# Minibinder variants against an aldehyde-activating protein

The target is an aldehyde-activating protein from Gammaproteobacteria.

Target sequence: MKPGGCFCGTIRYEIGDGDYTTANCHCTMCRRTSGAPYVTWLVVPKDEFRYTAGEVTVLESSDRGTRYFCNRCGTPVACVTVAHPDVVDVTLGSLDAPEAFTPTFEVYTDTRLPWAHQRD

Starting binder sequence: QYNISARDLFRLLDSIMKDLPNLTRRTFAKHFSFLMYQFNEWKVLRRARLIAEGKTAEIAEHERQAAEIQRRAEELKRAFEALVAASGGKIQ

Nothing here is measured; all structures and effects on binding are computed predictions.

## K30Q

Q: Binder K30, in helix 2, hydrogen-bonds to the backbone of target D19 and, through its own backbone, to target T21. Tell me if K30Q compromises binding.

A: It doesn't; it greatly strengthens predicted binding. Q30 bonds to the target backbone at D19 and T21, and binder R26 gains a bond to the D19 backbone. Removing a positive charge may help R26 settle there. This variant becomes the incumbent, the best design so far and the basis for further changes.

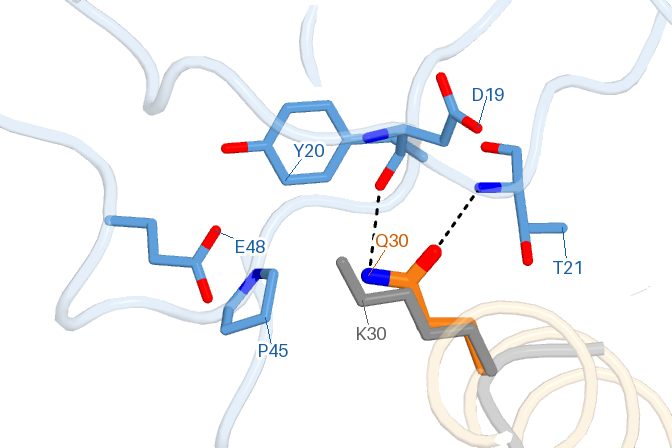
K30Q beside target D19 and T21, with the old side chain gray, the new one orange and target residues blue. These views use one predicted model apiece and draw its polar contacts as dashes; the text follows the consensus of the predictions, so the two can differ.

## Q30M

Q: Binder Q30 hydrogen-bonds to the target backbone at D19 and T21. I'm curious whether Q30M holds the target more firmly than the incumbent does.

A: No, about as firmly, by prediction. M30 rests against target Y20 and P45, and its backbone bonds to T21. Since methionine also serves, the earlier gain may owe more to losing lysine than to adding an amide. Q30 stays.

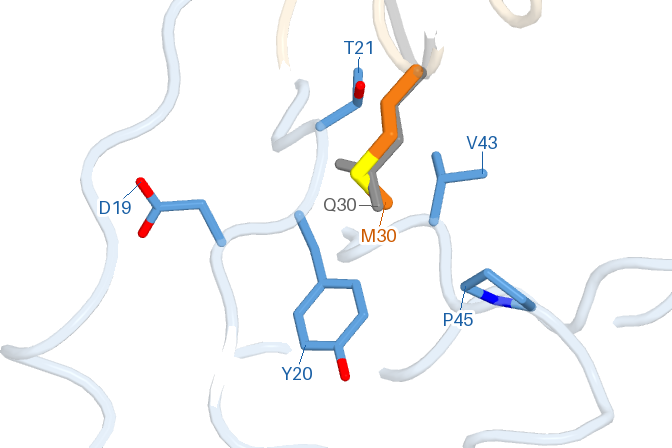
Q30M near target Y20, T21 and P45.

## L12M/S15I

Q: In binder helix 1, L12 touches target F105 and V107, while S15 touches F105. How would you describe the impact of L12M/S15I on binding?

A: Positive, the prediction suggests, and both changes join the incumbent. M12 and I15 keep the same partners. They may form a better nonpolar surface for the F105 ring, though neither change can be credited alone.

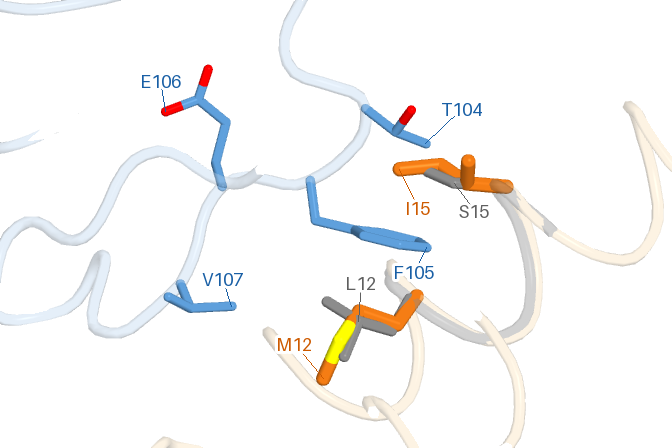
L12M/S15I beside target F105 and V107.

## I4M/M12Q

Q: Binder I4, in the opening loop, lies against target V107 and Y108; binder M12 meets F105 and V107. Can you tell me, please, whether binding gets worse or better with I4M/M12Q?

A: Worse, as modelled, so the incumbent stands. M4 keeps both partners, but Q12 loses V107. Binder Y2 leaves target T28, while binder Y37 gains target A83. Polar glutamine may suit the hydrophobic patch poorly, but either change could be responsible.

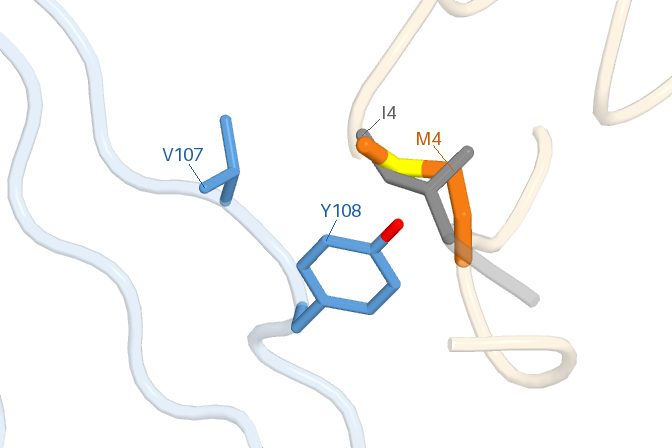
I4M beside target V107 and Y108.

## N3L/I4K/D8E

Q: Binder N3 grazes target Y108, and binder I4 contacts V107 and Y108. Binder D8, in helix 1, touches target V107 and T109, hydrogen-bonding to the Y108 and T109 backbone and the T109 side chain. Tell me if N3L/I4K/D8E compromises binding.

A: Yes, predicted binding suffers, and the variant is dropped. L3 settles against Y108, K4 shifts to target D110, and E8 keeps the hydrogen bonds but puts its negative charge near D110. The binder also loses its R7 salt bridge to D110 and its Y2 contacts with target T28. Charge repulsion and lost hydrophobic contact are both plausible causes.

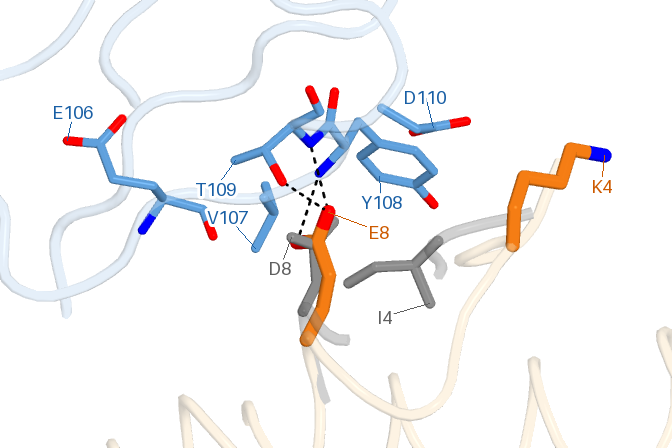
D8E and I4K along target V107 to D110.

## I15K

Q: Binder I15 leans on target F105. I would appreciate your insight: does I15K hold the target more firmly than the incumbent does?

A: No, the computed hold is about equal. K15 touches target T104 and F105, while binder Y2 loses its hydrogen bond to target T28. Lysine's hydrocarbon stem can probably stand in for isoleucine here. I15 stays.

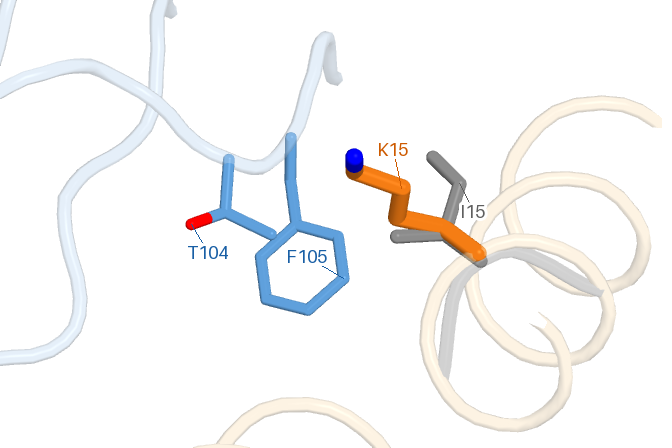
I15K beside target T104 and F105.

## Y2F/R26L

Q: Binder loop residue Y2 touches and hydrogen-bonds to target T28. Binder R26, in helix 2, bonds to the backbone of target D19 and forms a salt bridge with E48. How would you describe the impact of Y2F/R26L?

A: Negative, by prediction, so neither change is kept. F2 touches T28 without bonding, and L26 has no lasting target contact. Binder Q30 loses both bonds to the target backbone, and binder S33 its bond to target H84. Since I15K loses the Y2 bond harmlessly, the disrupted polar network around R26 seems the likelier cause, though it is not isolated.

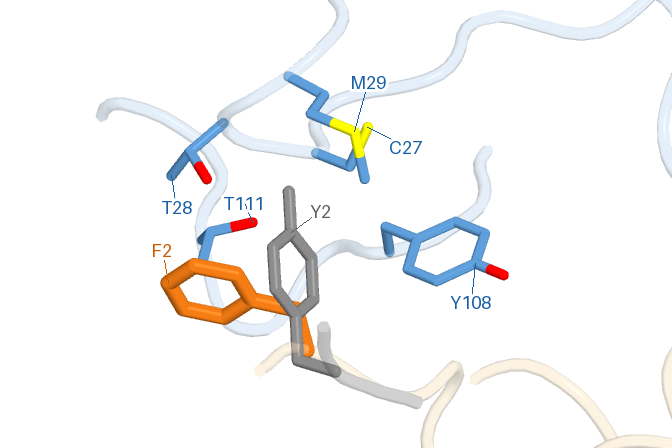
Y2F near target C27, T28 and Y108.

## D8Y/R26Y

Q: Binder D8 bonds to target Y108 and T109, and binder R26 to target D19 and E48. Does binding get worse or better with D8Y/R26Y?

A: Worse, the prediction says, and the incumbent remains. Y8 lies against target V107 and Y108, and Y26 against G18 and D19, without the old polar bonds. Binder Y2 and I4 lose target T28 and V107, respectively. New hydrogen bonds from binder S5 to target D110 and binder T27 to D19 apparently cannot compensate.

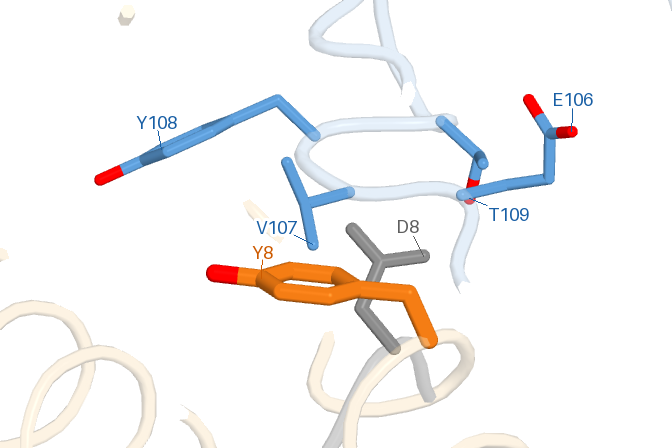
D8Y along target E106 to T109.

## Y37F

Q: Binder Y37, in helix 2, rests on target H84. Tell me if Y37F compromises binding.

A: No, predicted binding is intact. F37 contacts target A83 as well as H84, while binder Y2 loses its bond to target T28. The hydroxyl at position 37 appears dispensable, but without a clear gain the incumbent keeps Y37.

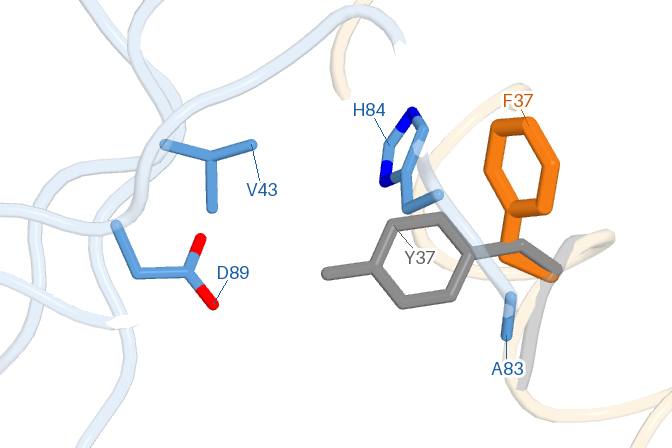
Y37F beside target A83 and H84.

## D8N/E41M

Q: Binder D8 bonds to target Y108 and T109. Binder E41, in helix 2, touches target A83 and R64, forming a salt bridge with the latter. I'm curious whether D8N/E41M binds more firmly than the incumbent.

A: No, less firmly, as modelled, and it is set aside. N8 keeps the hydrogen bonds and adds one to the backbone of target E106, while M41 retains only A83. Binder R7 loses its bridge to target D110, and binder Y2 leaves T28. Losing both salt bridges may outweigh new contacts from binder Y37 and Q38.

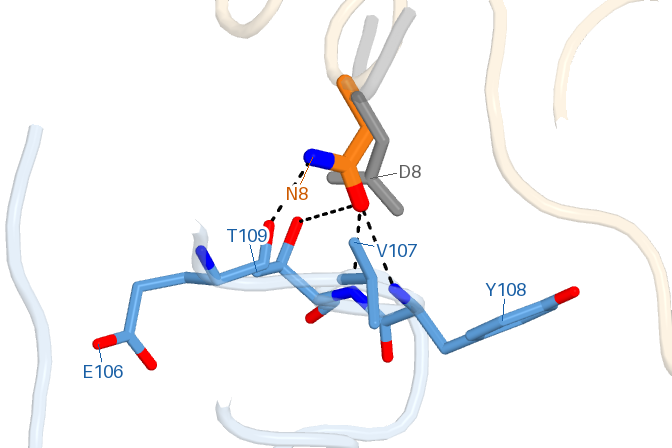
D8N along target E106 to T109.

## Y2D/N3L/Y37A

Q: Binder Y2 bonds to target T28, binder N3 brushes target Y108, and binder Y37 meets target H84. How would you describe the impact of Y2D/N3L/Y37A?

A: Positive, as computed, making this the new incumbent. D2 nestles against target C27, T28 and Y108, bonding to both the backbone and side chain of T28. L3 only skims Y108, A37 still reaches H84, and binder M12 loses target V107. A compact carboxylate may anchor the loop better, although the three changes share the credit.

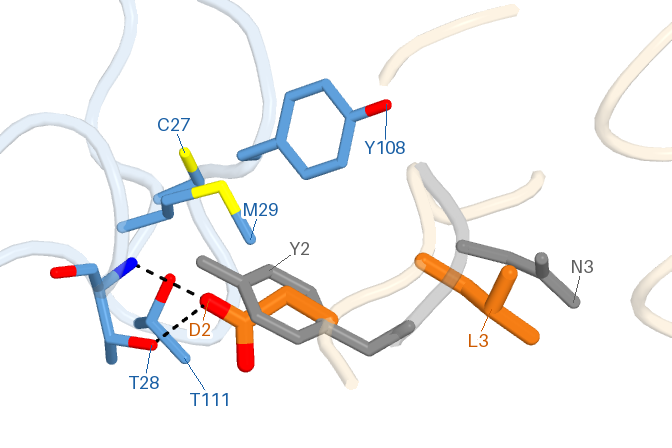
Y2D and N3L near target C27, T28 and Y108.

## D8K/F34Y

Q: Binder D8 bonds to target Y108 and T109. Binder F34, in helix 2, sits among target T21, A23, V43, F105 and V107. Can you tell me whether binding gets worse or better with D8K/F34Y?

A: Far worse, by prediction; neither change is kept. K8 trades the aspartate's bonds for one to the backbone of target E106. Y34 loses V107 and gains target H84. Lysine's side chain cannot accept hydrogen bonds, and a hydroxyl may fit the largely nonpolar pocket badly, so both could contribute.

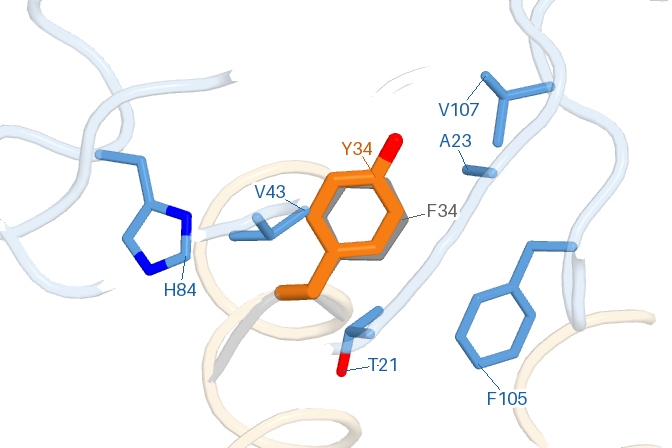
F34Y among target T21, A23, V43, H84, F105 and V107.

## I4V/D8N/A37G

Q: Binder I4 and D8 hold target V107 to T109, and binder A37 touches target H84. Tell me if I4V/D8N/A37G compromises binding.

A: Yes, binding is expected to weaken, so the incumbent stays. V4 loses V107, and N8 bonds to the target backbone but no longer to the T109 side chain. G37 hardly reaches the target, whose H84 exchanges binder S33 for F34 and Q38. Reduced packing, lost charge and glycine's tendency to loosen helices could all matter.

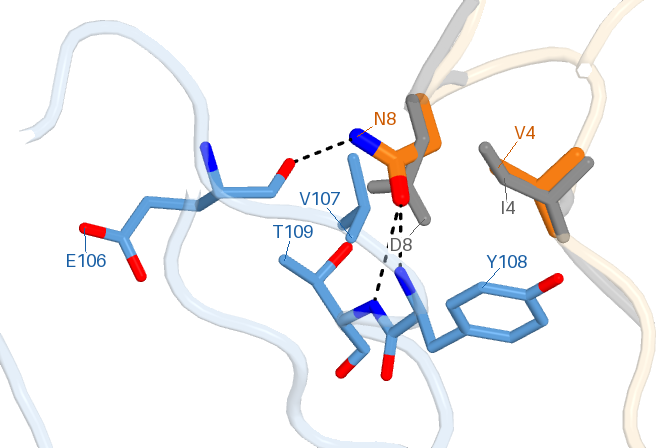
D8N and I4V along target E106 to T109.

## D8H

Q: Binder D8 touches target V107 and T109 and bonds to Y108 and T109. I'm curious whether D8H alone holds the target more firmly than the incumbent does.

A: No, far less firmly, in the prediction. H8 keeps only the V107 contact and makes no hydrogen bonds to the target. This single change isolates position 8, suggesting that a small carboxylate suits this target loop much better than a ring. D8 stays.

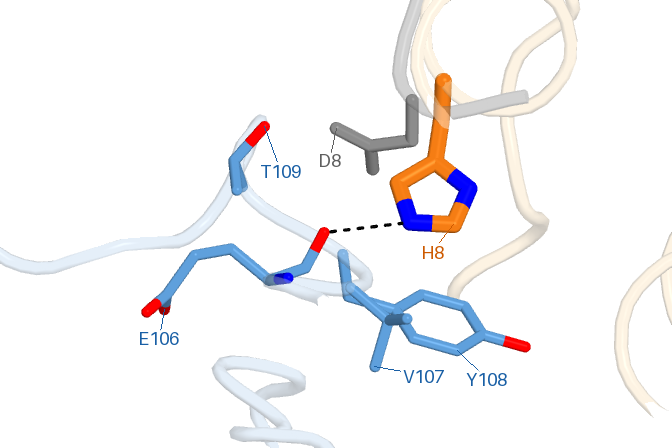
D8H along target E106 to T109.

## I4V/R7P/D8L

Q: Binder I4 and D8 grip target V107 to T109, while binder R7, in helix 1, forms a salt bridge with target D110. How would you describe the impact of I4V/R7P/D8L?

A: Negative, as modelled, leaving the incumbent in place. V4 touches only Y108, L8 only V107, and P7 finds no stable partner. The missing salt bridge and hydrogen bonds probably contribute, and proline may also disturb the helix.

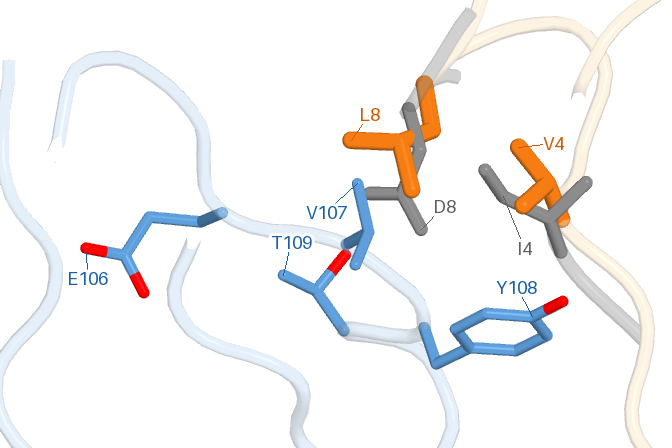
D8L and I4V along target E106 to T109.

## I4W/M12I/F34D

Q: Binder I4 contacts target V107 and Y108, binder M12 meets F105, and binder F34 fills the pocket around target A23 and V43. Does binding get worse or better with I4W/M12I/F34D?

A: Far worse, by prediction, and the variant is dropped. W4 and I12 keep the same partners. D34 retains only V43 from the pocket and hydrogen-bonds to target H84. Replacing a ring with a charge in nonpolar surroundings is the likeliest cost, though not tested alone.

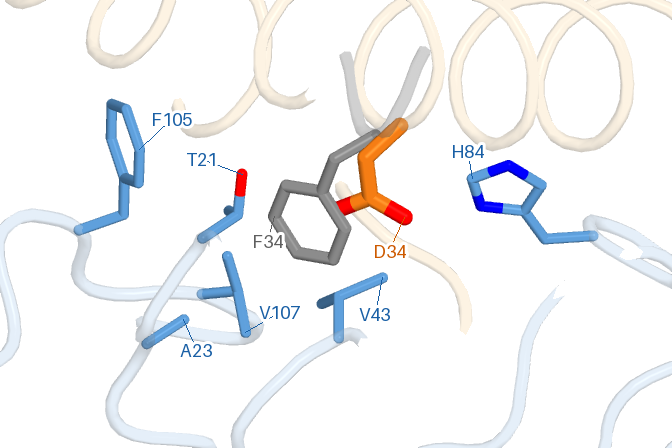
F34D among target T21, A23, V43, H84, F105 and V107.

## What this target wants from a binder

The best design overall carries Y2D/N3L/L12M/S15I/K30Q/Y37A. It ranks far above the start, and its interface is predicted with confidence.

Final binder sequence: QDLISARDLFRMLDIIMKDLPNLTRRTFAQHFSFLMAQFNEWKVLRRARLIAEGKTAEIAEHERQAAEIQRRAEELKRAFEALVAASGGKIQ

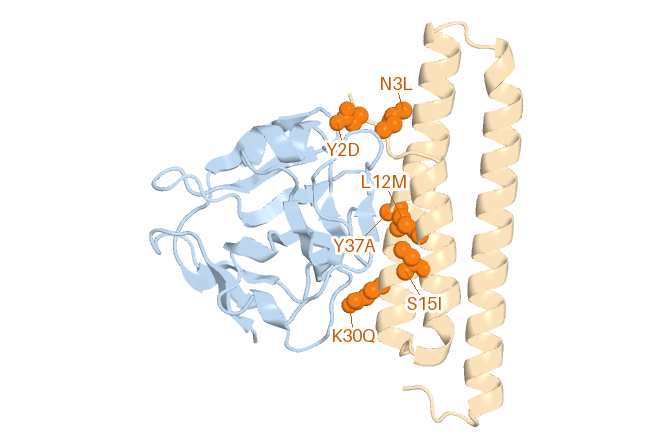
The final complex, with the target pale blue, the binder pale orange and side chains that differ from the start as orange spheres.

The predictions favor a hydrophobic center: binder F34 among target T21, A23, V43, F105 and V107, binder M12, I15 and I16 around F105, and binder I4 against V107 and Y108.

Around it, they favor polar anchors. The clearest is binder D8, bonding to target Y108 and T109. Binder D2 bonds to target T28, and binder H31 to target T21. Binder R7, R26 and E41 pair with target D110, E48 and R64, respectively, although none is changed alone. Binder position 30 prefers uncharged glutamine or methionine to lysine, while 15 tolerates lysine and 37 accepts an aromatic ring or alanine.

The predictions argue most directly against replacing binder D8. Combined changes also suggest avoiding a hydroxyl or charge at 34, polar residues at 4 and 12, and loss of the salt bridges.